Biochemist: The surface our minibinder covers combines strands, loops and helical patches of a DUF1840 domain-containing protein from Pseudomonadota.

The target is MLVTFKSHASADVIMFGDAAKKLVGILGKDPADAKGIVTVQQLPEAIARLKAAIEEERARQAELERQRSHADEEAEKEAGNTGMAAPVGLAQRAWPLLAMLEESLREETPVVWGV

The starting binder is SEERIFIENYLYRYNMFMKEAHKKGISQEEGRRLFEEYMRRYIAPNPKLPKRARKILMKELNR

Folding the sequences together gives this model.
Amino acid sequence: MLVTFKSHASADVIMFGDAAKKLVGILGKDPADAKGIVTVQQLPEAIARLKAAIEEERARQAELERQRSHADEEAEKEAGNTGMAAPVGLAQRAWPLLAMLEESLREETPVVWGV
Amino acid sequence: SEERIFIENYLYRYNMFMKEAHKKGISQEEGRRLFEEYMRRYIAPNPKLPKRARKILMKELNR
């Protein structure tokens, strides 16, 4: 299942529904709702929440990477684990949404999803 | 799964590409067409690409 985030200020942002639910919760909205909105008034807090969550995730992933061996990293590269086969992190999925929220704040328009 | 990872990477690149296209005033329909050609020619020429995942994406994005 795919979920689409929409704003008059931005191109659509599309992701898997479980990833979308996680981000919706971070924004301070109910992940169980099929449809949702971040109003213009709510955008500053939503942006701050998402920025904080991205930084926390990057720190956690960096710590996990320090625990992995160099041999594991080399094996992944040799197996073609770059590009289209590499796992996509939370921060990568969240970046386009953060940009949409920031553009929407600038243009004073809400962000909606599930529509 | 291998299909899920491919779809997530496709969508990440799609979201970033379409944001740039929007800034240039390119319509969503034309942007989607340009992105599909860009992916085919430059990002995913590898014949190991999951055909099923690509088929699922084309169906969902053309709805």
């Amino acid at each position: 299942m795919l979920v689409t985030f929409k704003s008059h200020a931005s191109a659509d942002v599309i992701m898997f529904g479980d990833a979308a639910k996680k981000l919706v919760g971070i924004l301070g909205k109910d992940p169980a709702d099929a449809k949702g909105i971040v109003t213009v008034q709510q955008l500053p807090e939503a942006i701050a929440r998402l920025k904080a969550a991205i930084e926390e995730e990057r720190a956690r992933q960096a710590e996990l990477e320090r625990q992995r061996s160099h041999a594991d990293e080399e094996a992944e590269k040799e197996a073609g684990n770059t590009g289209m086969a590499a796992p996509v992190g939370l921060a990568q999925r969240a970046w386009p949404l953060l940009a949409m929220l920031e553009e929407s704040l600038r243009e004073e328009t809400p962000v909606v999803w599930g529509v | 799964s291998e299909e899920r990872i491919f779809i997530e990477n496709y969508l990440y690149r799609y979201n970033m590409f379409m944001k740039e296209a929007h800034k240039k005033g390119i319509s969503q329909e034309e942007g989607r067409r340009l992105f599909e050609e860009y992916m085919r020619r430059y990002i995913a020429p590898n014949p190991k690409l999951p055909k099923r995942a690509r088929k699922i994406l084309m169906k969902e994005l053309n709805r």

How do they meet?

Structural biologist: Mostly through the first of the binder's three helices, which lies against the target's V13–F16 strand, the loop around M84 and the helix bearing R93 and P96. All structures and binding outcomes here are computed predictions, not measurements.

Biochemist: What does E8→F do?

Structural biologist: E8, in helix 1, touches target F16 and V88 and forms a salt bridge with R93. The mutant is predicted to bind far more weakly. No reliable pose emerges, but a neutral ring probably cannot make up for losing the charge pair.

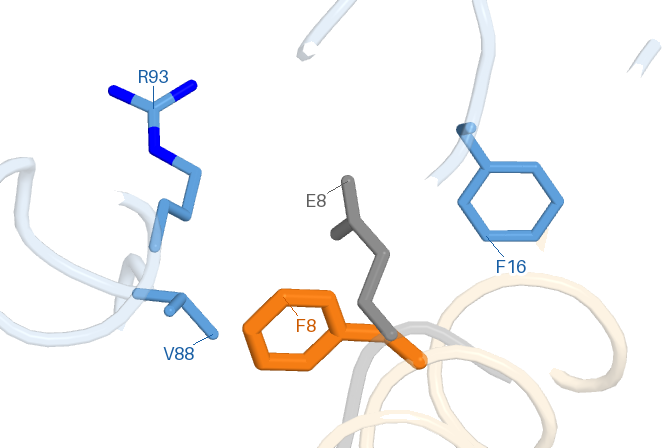
E8→F, with the old side chain gray, the new one orange, and target F16, V88 and R93 blue. In every panel, a dashed line is a polar contact in that particular model; a bond that most other predictions lack is treated as absent in the text.

Biochemist: And H22→F + K59→E?

Structural biologist: H22, in helix 1, rests on target A9, S10 and A11; K59, in helix 3, has no lasting contact. Predicted affinity is much higher, making this the current lead. F22 covers the same loop, binder L11 and I56 gain target L2, and binder E60 hydrogen-bonds to target T4. A nonpolar ring may suit those small loop residues better, though neither mutation is isolated.

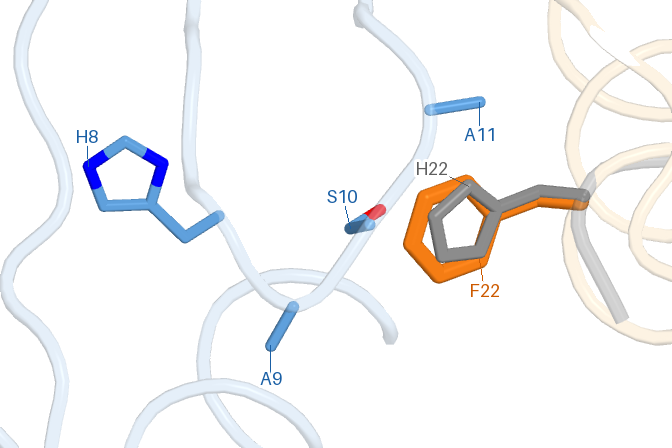
H22→F beside target H8, A9, S10 and A11.

Biochemist: What about F6→R + Y14→D?

Structural biologist: Both are in helix 1, F6 against target M84 and Y14 against target I14. Predicted affinity is far lower, with no dependable pose. Placing charges against nonpolar side chains is probably costly, but either mutation could be responsible.

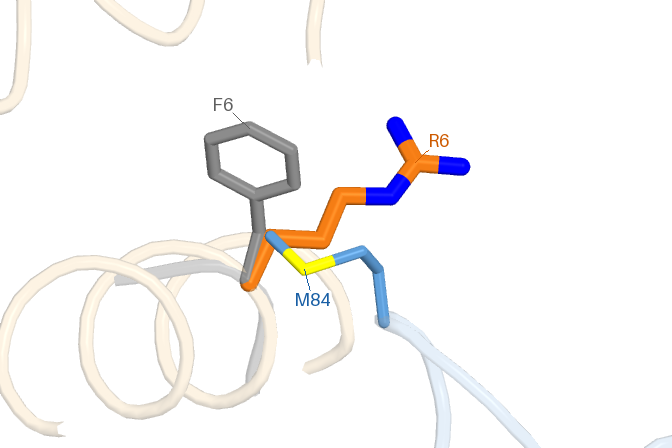
F6→R beside target M84.

Biochemist: How does E8→D fare?

Structural biologist: The glutamate contacts target F16, V88 and R93. With aspartate, the design is predicted to bind more tightly and becomes the current lead. Those contacts survive, salt bridge included. Binder I5 gains target P87 and binder N15 packs against target I14, although Y12 leaves target P96, I43 leaves target M84, and R4 nears the target's like-charged R93. The shorter acid may let the helix settle more favorably.

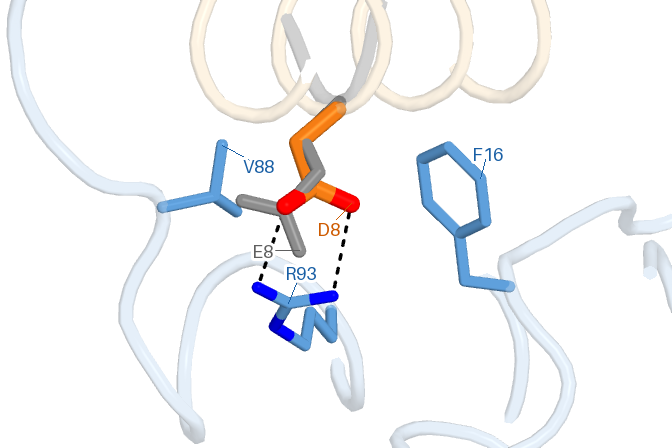
E8→D among target F16, V88 and R93.

Biochemist: What happens with Y12→W + L49→Y?

Structural biologist: Y12, in helix 1, touches target Q92; L49, in helix 3, has no regular partner on the target. This mutant is predicted to bind much more weakly. W12 adds target V88 and a hydrogen bond to Q92's backbone, while Y49 reaches target M84. These added contacts don't explain the loss.

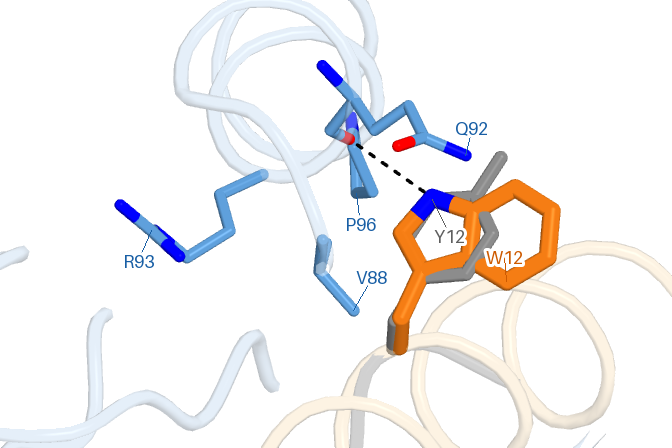
Y12→W with target V88, Q92, R93 and P96.

Biochemist: And K19→I?

Structural biologist: K19, in helix 1, lies against target A99. Isoleucine there gives far lower predicted affinity. It touches target P96 instead, and binder I5, L11 and E60 lose target P87, L2 and I14, respectively. A shorter, branched side chain may shift how the binder sits.

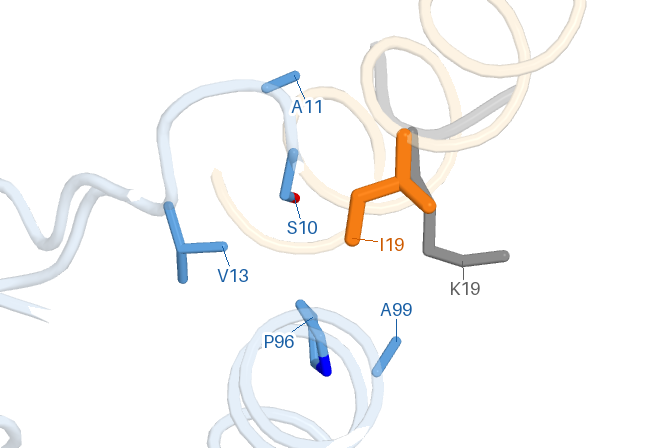
K19→I near target V13, P96 and A99.

Biochemist: What about I56→M?

Structural biologist: I56, in helix 3, meets target L2. The mutant is predicted to bind more weakly. Methionine keeps that contact and adds target F16, so contacts alone don't account for it; ordering a more flexible side chain may carry a cost.

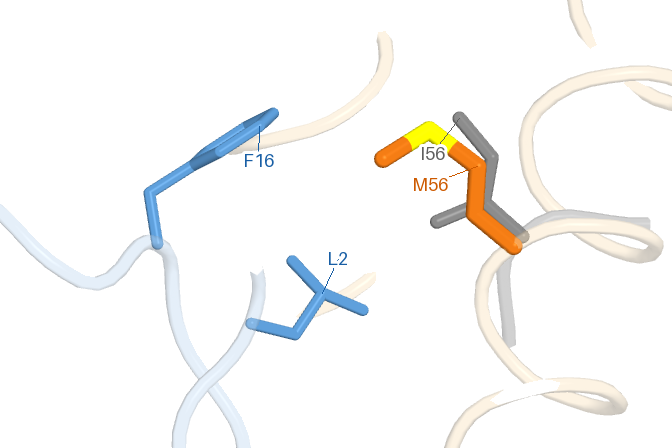
I56→M beside target L2 and F16.

Biochemist: What does L11→I do?

Structural biologist: L11, in helix 1, sits against target L2 and M15. Predicted affinity is lower. I11 keeps L2 but trades M15 for target I14, and binder E60 loses I14. Branching nearer the backbone probably fits this spot less well.

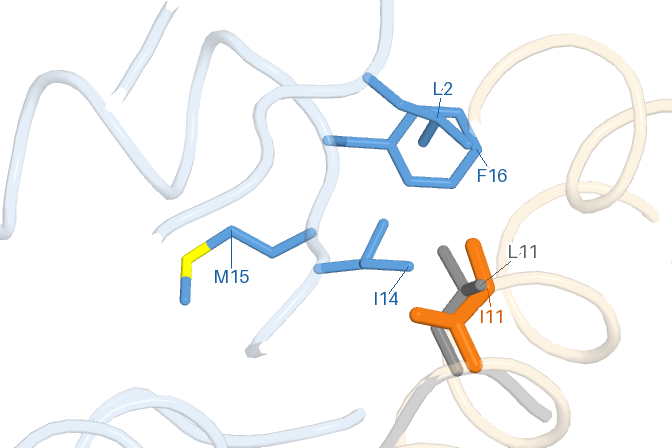
L11→I among target L2, I14, M15 and F16.

Biochemist: And N15→I + L61→F?

Structural biologist: N15, in helix 1, touches target V13, I14 and P96 and hydrogen-bonds to I14's backbone; L61, in helix 3, only grazes I14. Together, the mutations give much lower predicted affinity. I15 retains the packing without the hydrogen bond, and F61 settles against target I14. The missing bond is a plausible cause, but F61 could contribute.

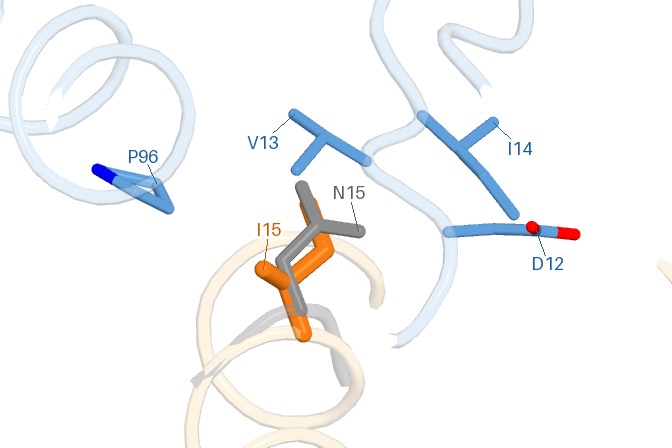
N15→I with target D12, V13, I14 and P96.

Biochemist: How about Y12→W + R63→K?

Structural biologist: Y12 rests on target Q92, while R63, in the binder's tail, makes no consistent contact. This design is predicted to bind more weakly. W12 bonds to Q92's backbone and reaches target P96, but binder Q28 loses its hydrogen bond to target D12, which may outweigh those gains.

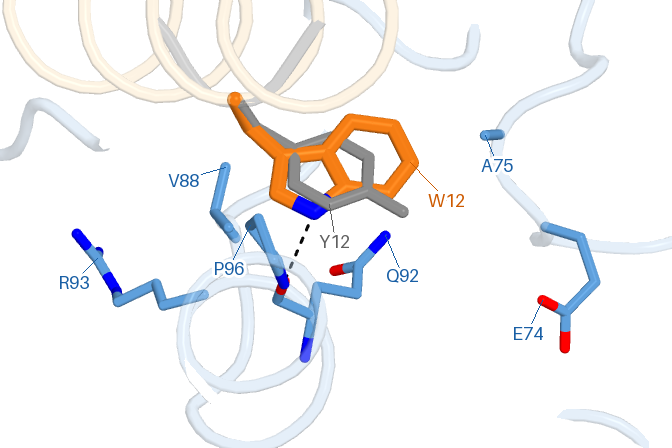
Y12→W near target V88, Q92, R93 and P96.

Biochemist: And Y12→W + R54→E?

Structural biologist: Again Y12 starts on target Q92; R54, in helix 3, has no stable contact. Predicted affinity is about the same, so the current lead stays. W12 adds target V88, P96 and the bond to Q92's backbone, without evident benefit.

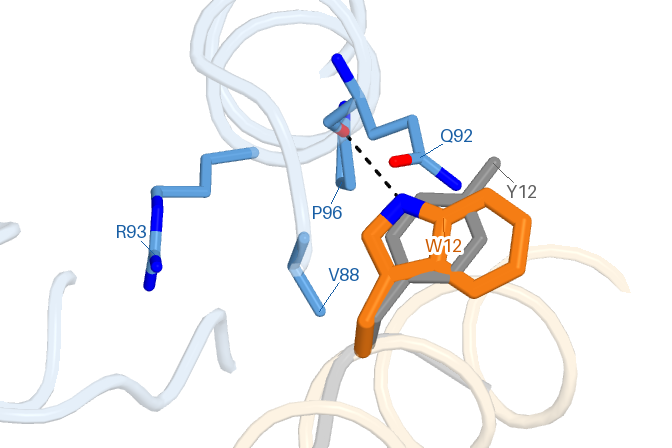
Y12→W alongside target V88, Q92, R93 and P96.

Biochemist: What about Y12→W alone?

Structural biologist: Replacing just the tyrosine on target Q92 leaves predicted affinity essentially unchanged, and the current lead keeps Y12. Tryptophan again gains the backbone bond and target P96. The earlier losses therefore probably involve L49→Y and R63→K, alone or in combination with W12.

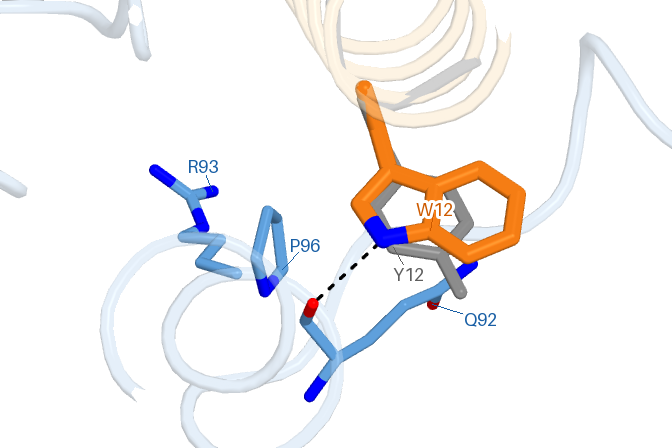
Y12→W beside target Q92, R93 and P96.

Biochemist: What happens with Q28→H?

Structural biologist: Q28, in helix 2, hydrogen-bonds to target D12. The mutant is predicted to bind far more weakly. Histidine finds no lasting contact, suggesting that its ring cannot place a donor where glutamine's flexible side chain does.

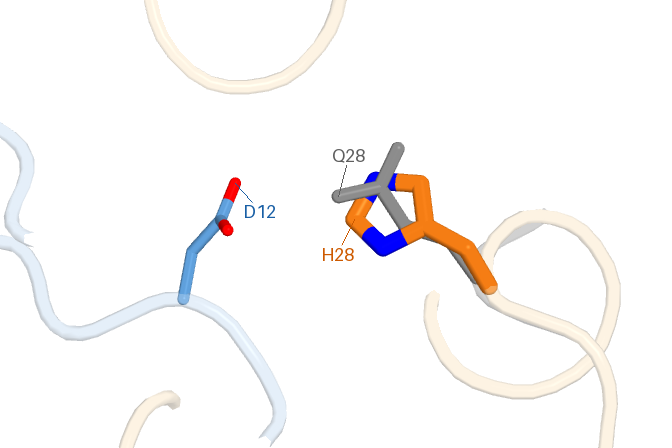
Q28→H with target D12.

Biochemist: And R4→K?

Structural biologist: R4, in helix 1, lies on target F16, forms a salt bridge with D18 and sits near R93. Predicted affinity is much lower with lysine. K4 touches F16 and D18 but loses the bridge while staying near R93's positive charge. Arginine's reach and forked tip probably matter beyond charge alone.

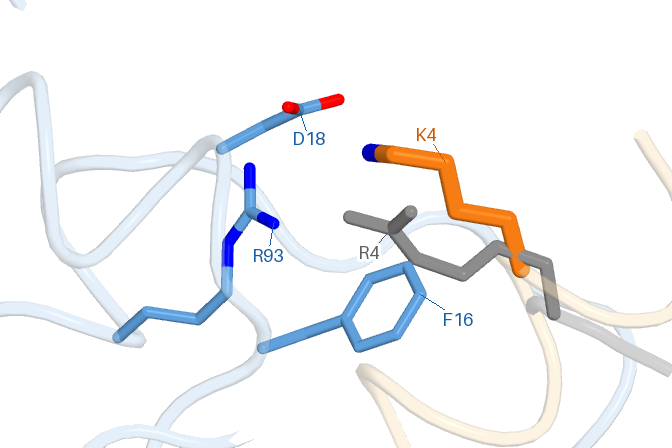
R4→K among target F16, D18 and R93.

Biochemist: What does N15→E do?

Structural biologist: N15 nestles among target V13, I14 and P96, bonded to I14's backbone. The glutamate mutant is predicted to bind much more weakly. Its placement is uncertain, but a longer, charged side chain lacking a hydrogen-bond donor probably suits this site poorly. Like isoleucine, it removes the amide.

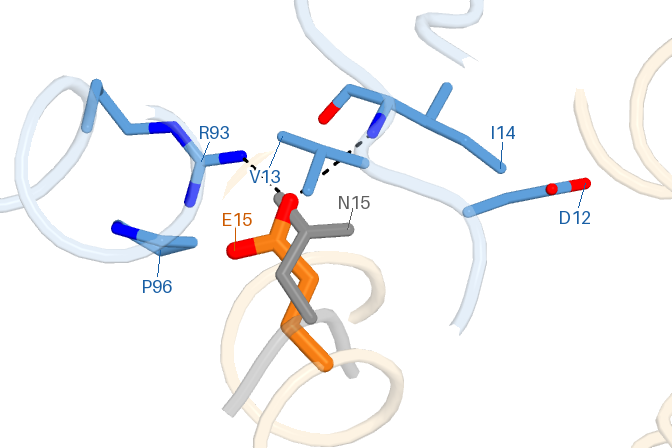
N15→E near target D12, V13, I14, R93 and P96.

Biochemist: And I56→A + R63→H?

Structural biologist: I56 leans on target L2; R63 has no regular partner on the target. Predicted affinity is far lower. Neither new residue holds a contact, binder N15 and E60 stop packing against target I14, and binder Q28 loses its bond to target D12. Alanine may be too small to support this region, though the mutations' effects aren't separated.

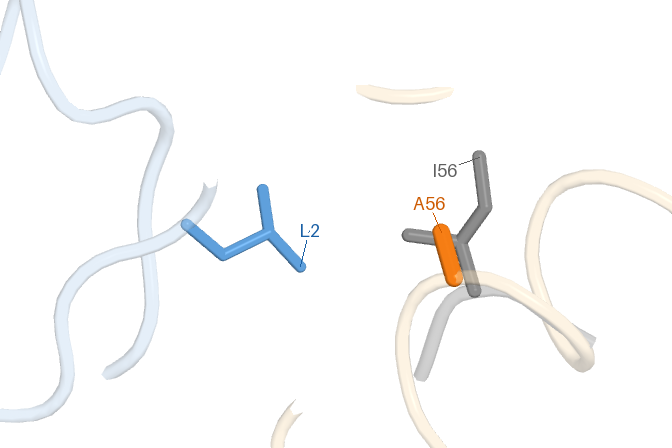
I56→A with target L2.

Biochemist: Which design comes out best overall?

Structural biologist: The one carrying E8→D + H22→F + K59→E. It has a confidently modelled interface and is predicted to bind far more tightly than the start.

Its sequence is SEERIFIDNYLYRYNMFMKEAFKKGISQEEGRRLFEEYMRRYIAPNPKLPKRARKILMEELNR

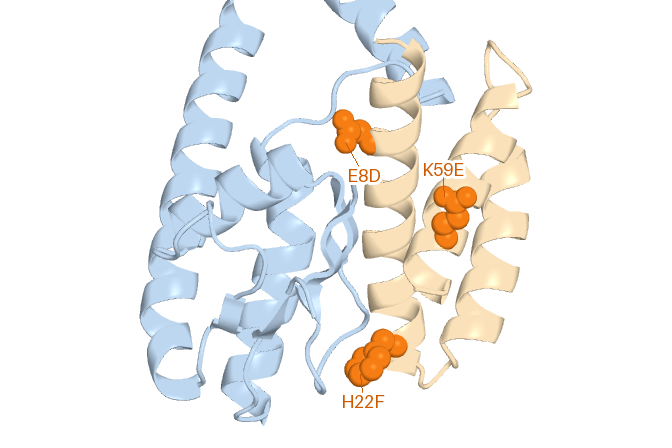
The final complex, with the target pale blue, the binder pale orange and the mutated side chains as orange spheres.

Biochemist: So what does this target want from a binder?

Structural biologist: The predictions favor precisely sized polar side chains: arginine at binder position 4 for target D18, aspartate at 8 for R93, asparagine at 15 for I14's backbone, and glutamine at 28 for D12. Around them they favor nonpolar packing, with leucine at 11 and isoleucine at 56 against target L2. Evidence from paired mutations also supports phenylalanine at 22 on the target's A9–A11 loop and aromatics at 6 and 14. Position 12 accepts tyrosine or tryptophan, while 19 prefers lysine to isoleucine. The predictions argue against removing those polar partners, putting charges on the nonpolar patches, or assuming that a similar side chain or an extra contact will help.